Designing a nanobody against a TPR repeat-containing protein from Methanohalophilus

The target is a TPR repeat-containing protein from Methanohalophilus, and the sequence shown may be one domain of it.

Target sequence: MEGMAAEKWFQLGFHAEYPEDKIRCYSRVLEVEKDSLIWDNEAIALVWTNKGIAHSDLTEYQEAIRCFDHALELDGNNPDIWYNRGIVYS

Starting nanobody sequence: QVQLQESGGGLVQPGGSLRLSCAASGRTERIYFWSWFRQAPGKEREFVATANWKVTSVFYADSVQGRFTVSRDNAKNTVYLQMNSLKPEDTAVYYCAINRKSSRGTFEEYWGQGTQVTVSS

Structure prediction before any mutation:
């Protein structure tokens, strides 16, 4: 499992049924993606956003915000990330 | 609101070649990845390749590395999978998929209907 490429971790996380599994898989994407040329900053920001949504689904709101803030560091002009962050406070 | 149509499948002998196409229509803005998957009868759907949307970088599964090539026609929303040196184990329904940005700022995924590739003598 530790040798699995970021692309395979992404597919596992995206198709996982439970938010806990999504978080685990997306965390692995973010750990190993640095050796892959297909993961630009905008795409990595979306992975952080998906991870944040999964945390929010578990009512782990501080963790969700941290994920969205990571996404905003990479794609700070993305209004959709700001929207997701705002939903957590409602 | 994205429709994907694969084409180019068929019957080919071992060692032969096929070129698959995946044409996207509808809401095609914000595509981030193009991917190819395949599924043989009785097996799980298997990752084949993933490319960034401009197809300037491609990651291939080990089983197809060096035999398959992903390319894109910039004038069309169409991605190709060139499959060379085909083997019987490449027999499968091939699917293209895209990941695009959703209105929530997450990934969403769309799949084509698939095209059959059969490698048999």
């Amino acid at each position: 499992m530790e040798g699995m490429a970021a692309e395979k971790w992404f597919q596992l996380g995206f198709h996982a049924e439970y938010p806990e599994d999504k978080i685990r898989c997306y965390s692995r994407v973010l750990e190993v993606e640095k050796d892959s040329l297909i993961w630009d900053n905008e795409a990595i920001a979306l992975v952080w956003t998906n991870k944040g949504i999964a945390h929010s689904d578990l009512t782990e709101y501080q963790e969700a915000i941290r994920c969205f803030d990571h996404a905003l560091e990479l794609d700070g002009n993305n209004p959709d990330i700001w929207y997701n962050r705002g939903i957590v406070y409602s | 609101q994205v429709q994907l149509q694969e084409s180019g499948g068929g019957l080919v002998q071992p060692g032969g070649s096929l070129r698959l196409s995946c044409a996207a229509s509808g809401r095609t803005e914000r595509i981030y990845f193009w991917s190819w998957f395949r599924q043989a009868p009785g097996k799980e759907r298997e990752f084949v390749a993933t490319a960034n949307w401009k197809v300037t970088s491609v990651f291939y599964a080990d089983s197809v590395q060096g035999r398959f090539t992903v390319s894109r026609d910039n004038a069309k929303n169409t991605v190709y999978l060139q499959m060379n040196s085909l083997k019987p184990e490449d027999t499968a329904v091939y699917y293209c998929a895209i990941n695009r940005k959703s209105s929530r700022g997450t990934f969403e995924e769309y799949w084509g209907q698939g095209t059959q590739v059969t490698v048999s003598s």

Every structure and every change in binding described here is computed by a structure prediction model; nothing has been measured in the lab. Residues are numbered sequentially along each chain as shown.

Following F59Y and E109W, the first candidate is predicted to bind the target much less tightly than the starting design, which stays the running best. F59, in CDR2, rests against the target's A5. E109, in CDR3, lies along the target's F14 and hydrogen-bonds to its H15. The model cannot place either new side chain reliably, so there are no new contacts to read. One plausible reason is that tryptophan has no acid group with which to replace E109's bond to H15, though the pair does not show which edit does the harm.

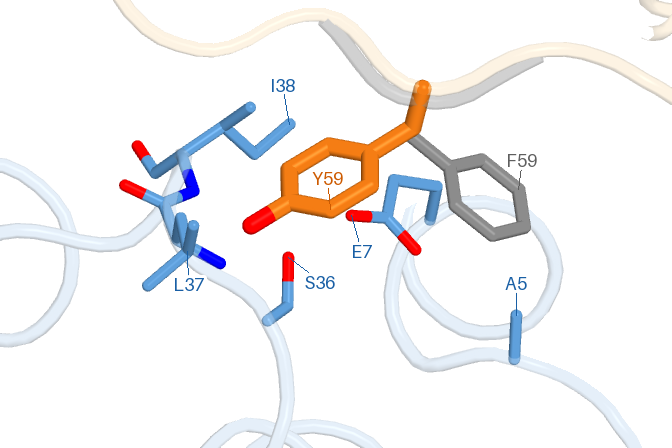
F59Y in close-up, with the old side chain gray, the new one orange, and the target's A5, E7, S36, L37 and I38 in blue. These views use one predicted model apiece and draw its polar contacts as dashes; the description keeps to bonds found in a majority of the models.

On this prediction, N52S, S57V and S102E together would make binding weaker, and the running best is unchanged. N52 and S57 sit in CDR2, both against the target's I38, while S102 in CDR3 only grazes the target's D80. None of the three replacements gets a dependable position in the model. S102E brings a negative charge close to the negatively charged D80, which may be part of the cost, but three edits made at once leave the blame shared.

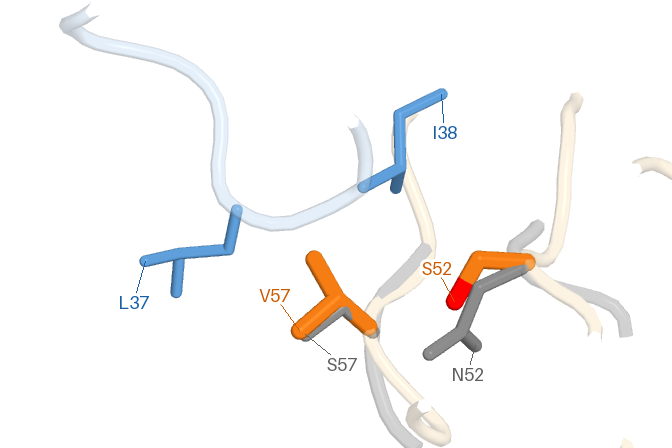
N52S and S57V in CDR2, drawn with the target's L37 and I38.

According to the structural model, A51G with T106N greatly increases binding to the target, so this candidate becomes the running best and both edits carry forward. A51, in CDR2, has no steady contact with the target, and neither does G51. In CDR3, T106 leans on the target's N50, whereas N106 settles against I53. Two contacts appear nearby: V55 meets the target's I38, and the backbone of G105 hydrogen-bonds to T49. The small glycine may let CDR2 sit more closely, but the two edits arrive together and neither can claim the gain.

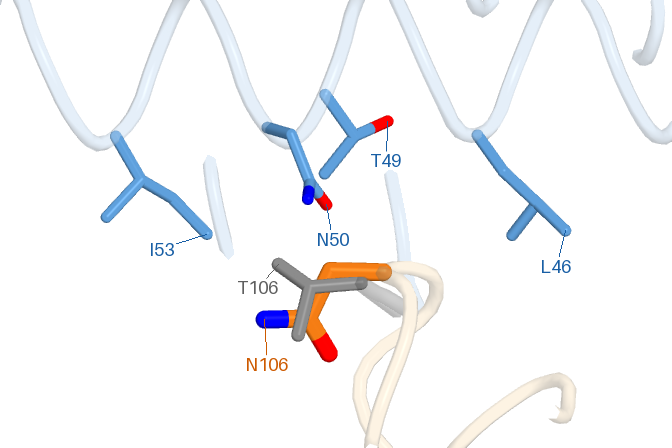
T106N in CDR3, drawn with the target's L46, T49, N50 and I53.

Following S103D and E109L, the next candidate is predicted to bind the target much less tightly, and the running best holds. S103, in CDR3, lies at the fringe of the contact, lightly touching the target's D80. E109 is more deeply engaged, lying against the target's F14 and H15 and hydrogen-bonding to H15. The modelled positions of both new residues are too uncertain to interpret. Leucine could still offer F14 a greasy surface, but its side chain cannot hydrogen-bond to H15, which probably matters here. S103D may contribute as well.

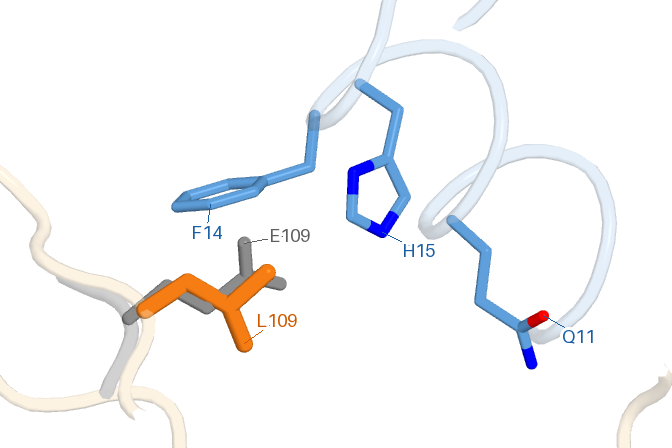
E109L in CDR3, drawn with the target's Q11, F14 and H15.

On this prediction, F33M and F59V would make binding no different, so the running best keeps F33 and F59. In CDR1, F33 sits among the target's E7, F10 and W39, and M33 touches the same three residues. In CDR2, F59 reaches the target's A5, E7 and K8, while the smaller V59 keeps only K8. Methionine is also large and greasy, which probably explains why it can stand in for phenylalanine at position 33. The contacts lost at position 59 come at no visible cost in this pairing.

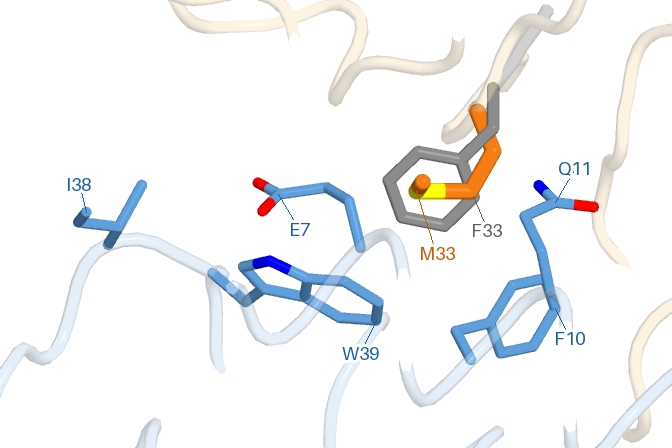
F33M in CDR1, drawn with the target's E7, F10, Q11, I38 and W39.

According to the structural model, F33E with R104Q sharply decreases binding to the target, and neither edit is kept. F33 again starts among E7, F10 and W39. R104, in CDR3, hydrogen-bonds to the target's N84 through its backbone, so changing its side chain does not directly remove that bond. Neither new residue is placed with any certainty. The likelier problem is F33E, which would put a negative charge beside the target's own E7 and two aromatic rings, but the pair does not prove it.

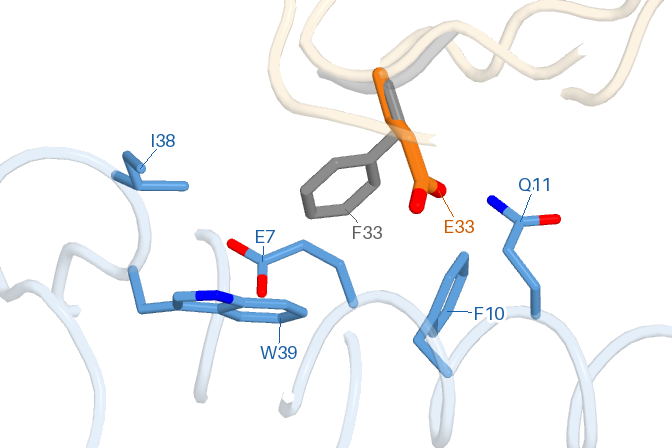
F33E in CDR1, drawn with the target's E7, F10, Q11, I38 and W39.

Following T50P, N52S and G105K, this binder is predicted to hold the target much less tightly, leaving the running best in place. T50, in CDR2, touches the target's E7 and Q11 and hydrogen-bonds to Q11. N52 lies against I38, and G105 in CDR3 makes its backbone bond to T49. The model gives no trustworthy position for any of the replacements. Proline's side chain cannot hydrogen-bond to Q11 as threonine does, which is one likely loss among three changes that cannot be separated.

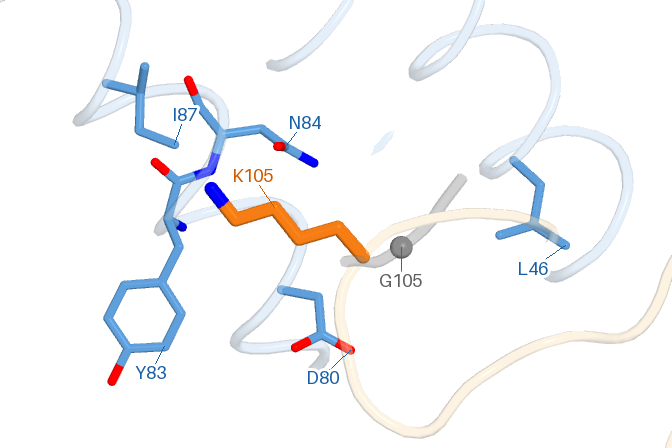
G105K in CDR3, drawn with the target's L46, D80, Y83, N84 and I87.

On this prediction, N99R and F107I would make binding much weaker, and the running best stands. Both positions are in CDR3. N99 touches the target's F10 and hydrogen-bonds to Q11. F107 is surrounded by the target's F10, F14, L46, V47 and N50, and its backbone also hydrogen-bonds to N50. The new side chains have no settled place in the model. Isoleucine is still greasy but lacks the flat aromatic ring, so the pocket around F107 may need that ring; N99R could equally be at fault.

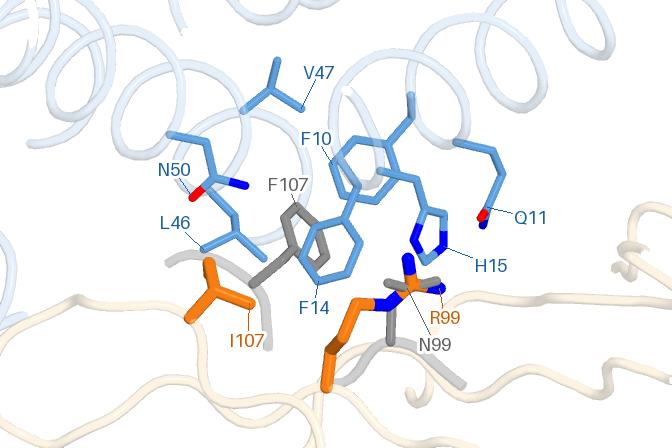
N99R and F107I in CDR3, drawn with the target's F10, Q11, F14, H15, L46, V47 and N50.

According to the structural model, N106V with E108Y decreases binding to the target, and the running best keeps N106 and E108. V106 touches the target's N50 as well as I53, and position 108 makes only a light contact with F14 in either form. Elsewhere, S57 and F59 gain the target's M4, while F47 loses K8, T50 loses E7 and V55 loses I38. Position 106 therefore gains a contact even as binding is predicted to weaken. Giving up asparagine's polar group may be part of the cost, though E108Y is also present.

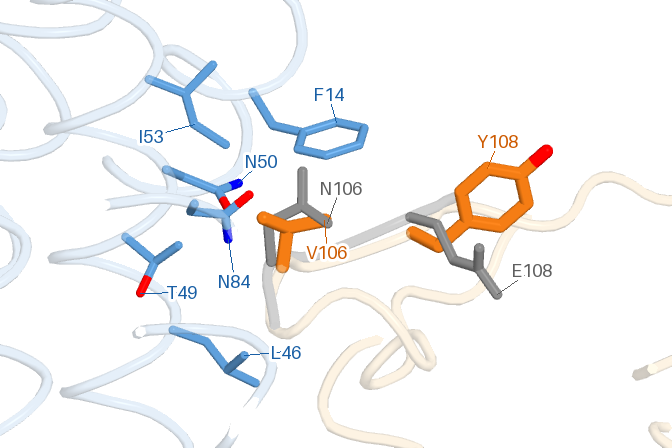
N106V and E108Y in CDR3, drawn with the target's F14, L46, T49, N50, I53 and N84.

Following N52P, F59L and R104T, this candidate is predicted to bind the target more tightly, and it becomes the running best with all three edits. P52 stays against the target's I38, and T104 keeps the backbone hydrogen bond to N84. L59 gives up A5 and E7 but keeps K8 and adds M4. F33 also reaches I38 and S57 reaches M4, while F47 loses K8 and T50 loses E7. Leucine beside M4 is a sensible greasy match, but the predicted gain belongs to the set of three.

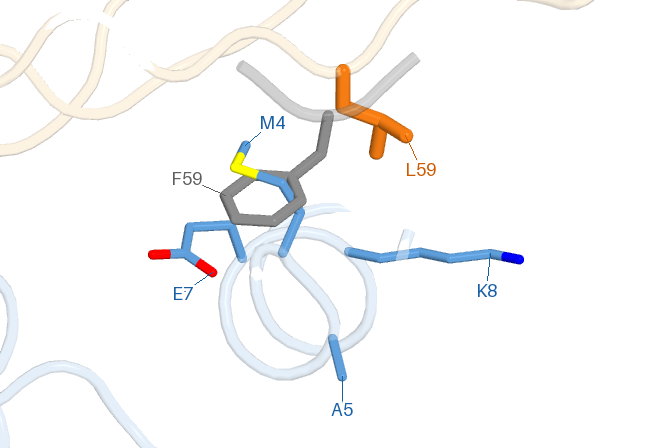
F59L in CDR2, drawn with the target's M4, A5, E7 and K8.

On this prediction, T50L, S57K and F107D would make binding much weaker, so the running best is untouched. T50 hydrogen-bonds to the target's Q11, S57 rests on M4, and F107 fills its pocket of F10, F14, L46, V47 and N50. None of the new residues can be located with confidence. The plainest suspect is F107D, which would put a charged group among greasy and aromatic side chains, though the other two edits may add to the damage.

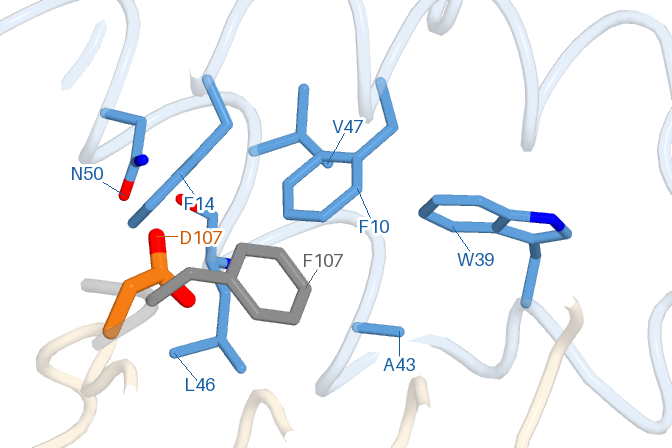
F107D in CDR3, drawn with the target's F10, F14, W39, A43, L46, V47 and N50.

According to the structural model, K54R alone leaves binding to the target essentially unaffected, and the running best keeps K54. In CDR2, K54 forms a salt bridge with the target's D40; R54 makes only light contact with L37 and D40. Both side chains are positively charged, so the general attraction to D40 probably survives even when the salt bridge does not. As a single edit, this is a clean comparison.

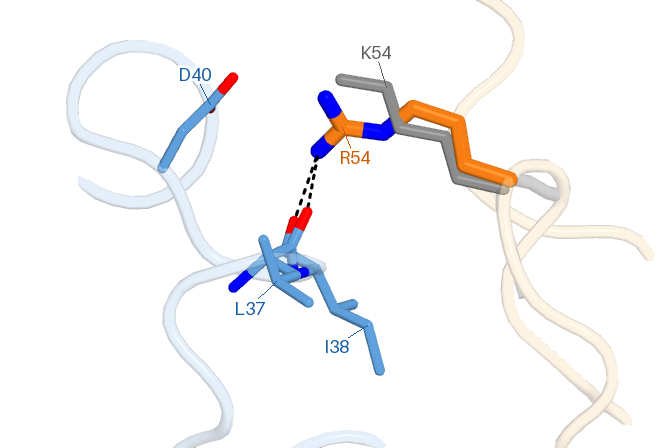
K54R in CDR2, drawn with the target's L37, I38 and D40.

Following V55G, N99F and N106I, this binder is predicted to bind the target much less tightly, and none of the edits is retained. V55 in CDR2 lies on the target's I38. In CDR3, N99 touches F10 and hydrogen-bonds to Q11, while N106 touches T49 and I53. The replacements are all poorly defined in the model. Phenylalanine at position 99 might suit F10, but its side chain cannot hydrogen-bond to Q11. That is one possible cause, with two others alongside it.

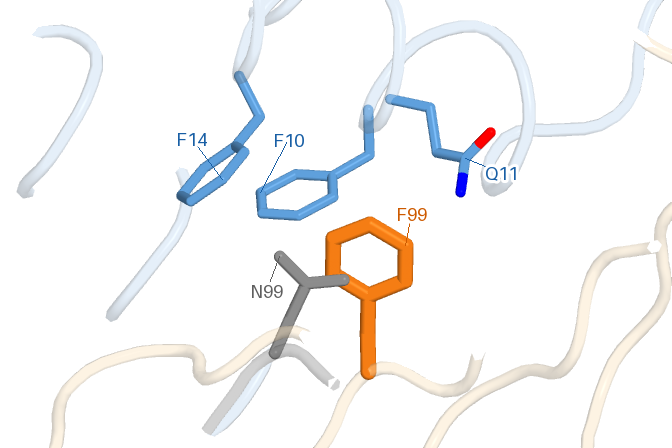
N99F in CDR3, drawn with the target's F10, Q11 and F14.

On this prediction, N106D would make binding stronger, and this candidate becomes the running best. It is a single edit, so the predicted gain is its own. Like N106 before it, D106 lies against the target's T49 and I53. The contacts therefore do not explain the result; the visible difference is that a neutral polar side chain becomes a negatively charged one of similar size.

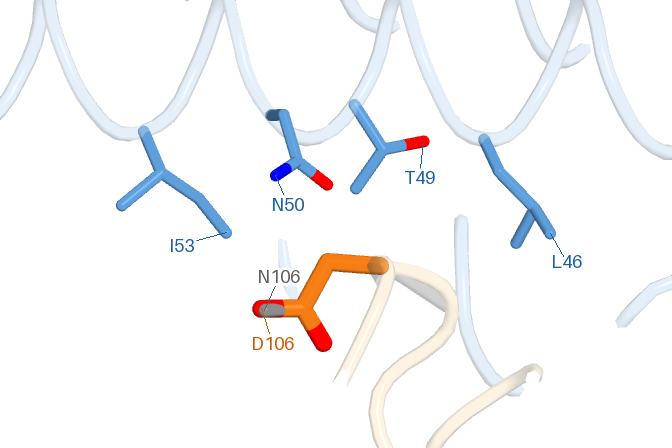
N106D in CDR3, drawn with the target's L46, T49, N50 and I53.

According to the structural model, S35A with G51H strongly decreases binding to the target, and the running best stays as it is. S35, in CDR1, hydrogen-bonds to the target's Q11, and G51 in CDR2 lightly touches M4. The model is unsure where either new side chain goes. Alanine's side chain cannot make the serine's hydrogen bond, a likely loss, but the much bulkier histidine at position 51 may matter just as much.

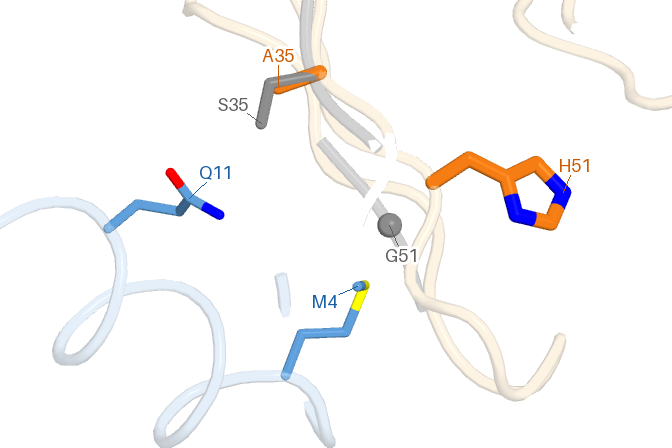
S35A and G51H, drawn with the target's M4 and Q11.

Following G51A, K54R and T56N, all in CDR2, this candidate is predicted to bind the target much less tightly, and the running best remains. G51 and K54 make only slight contacts, with the target's M4 and L37 respectively, and T56 has no steady contact. The new residues have no reliable placement. K54R makes no real difference by itself in the earlier background, so G51A and T56N draw more suspicion, yet such sparse contacts do not explain so large a predicted drop.

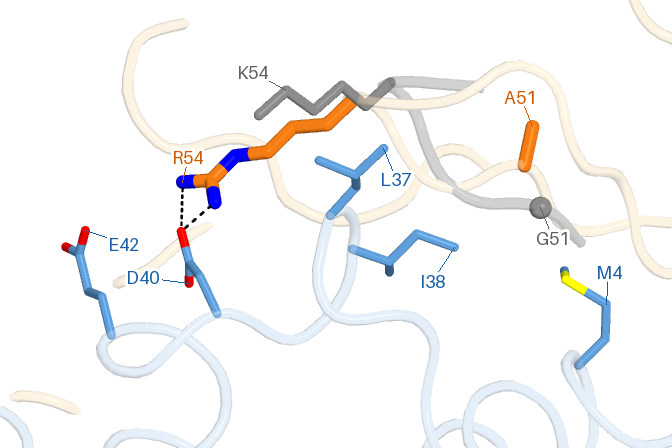
G51A and K54R in CDR2, drawn with the target's M4, L37, I38, D40 and E42.

On this prediction, K54R and K101S would make binding no different, and the running best keeps both lysines. K54 only grazes the target's L37, and R54 has no steady contact at all. In CDR3, K101 forms a salt bridge with the target's E42 and lies on L46; S101 keeps L46 but loses the salt bridge. Y32, in CDR1, gains contact along E42, which may offset some of that loss.

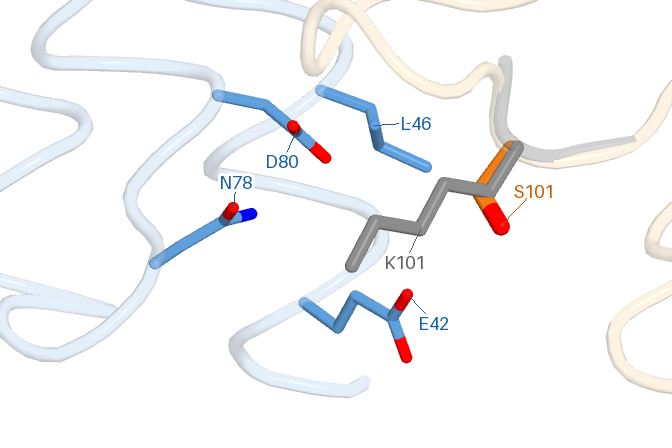
K101S in CDR3, drawn with the target's E42, L46, N78 and D80.

According to the structural model, P52N, L59F and K101R together greatly decrease binding to the target, and the running best is not replaced. P52 lies on the target's I38, L59 on M4 and K8, and K101 pairs with E42 while touching L46. The new residues are not placed clearly enough to compare. The first two edits restore the residues found in the starting design, and K101R keeps the positive charge, so the contacts give no clear reason for the size of the fall.

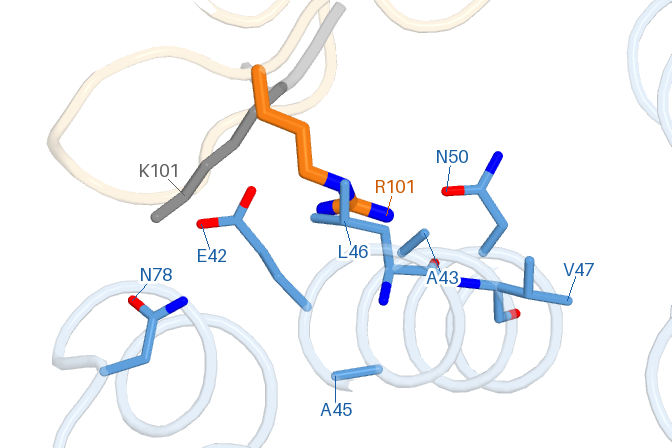
K101R in CDR3, drawn with the target's E42, A43, A45, L46, V47, N50 and N78.

The overall best is therefore the candidate made by N106D. It differs from the starting design by A51G, N52P, F59L, R104T and T106D, and is predicted to bind far more tightly.

Sequence of the best design: QVQLQESGGGLVQPGGSLRLSCAASGRTERIYFWSWFRQAPGKEREFVATGPWKVTSVLYADSVQGRFTVSRDNAKNTVYLQMNSLKPEDTAVYYCAINRKSSTGDFEEYWGQGTQVTVSS

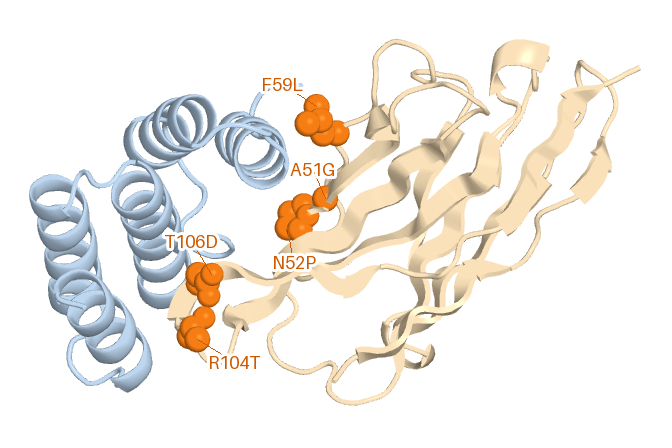
The whole complex, with the target pale blue, the binder pale orange, and the side chains that differ from the start shown as orange spheres.

What this target wants, as far as the predictions go, is a greasy, aromatic core with polar partners around it. F107 is at the centre, among the target's F10, F14, L46, V47 and N50; both candidates that replace it, with isoleucine or aspartate, are predicted to fall far behind, though always with other edits present. Position 33 favors a large greasy side chain against F10, I38 and W39: methionine, tried alongside F59V, is predicted to serve about as well as phenylalanine, while the candidate with glutamate does badly.

Around that core, the target's Q11 appears to want hydrogen bonds from S35, T50 and N99, and H15 wants one from E109. Every candidate that changes one of these four residues is predicted to be much weaker, but none tests such a change alone. Keeping them polar is the safer choice.

Position 106, near T49 and I53, favors a polar side chain. Aspartate is predicted to beat asparagine in a direct comparison, and the candidates with valine or isoleucine lose ground, though in company. In CDR2, proline at 52 and leucine at 59 belong to a set of edits predicted to strengthen binding, with I38, M4 and K8 as their neighbours. Glycine at 51 looks worth keeping, since both candidates that enlarge it are predicted to fall sharply, again alongside other edits.

The charged rim seems more forgiving. K54 can become arginine with little predicted change, and K101 can become serine, losing its salt bridge to E42, without a clear penalty; the one candidate with arginine at 101 does badly, but in company. The predictions advise against putting charge into the greasy core, and against adding acids at 102 or 103 near the target's D80, although those acids are only seen in combination with other edits. The most informative next candidates would change S35, T50, N99 or E109 one at a time.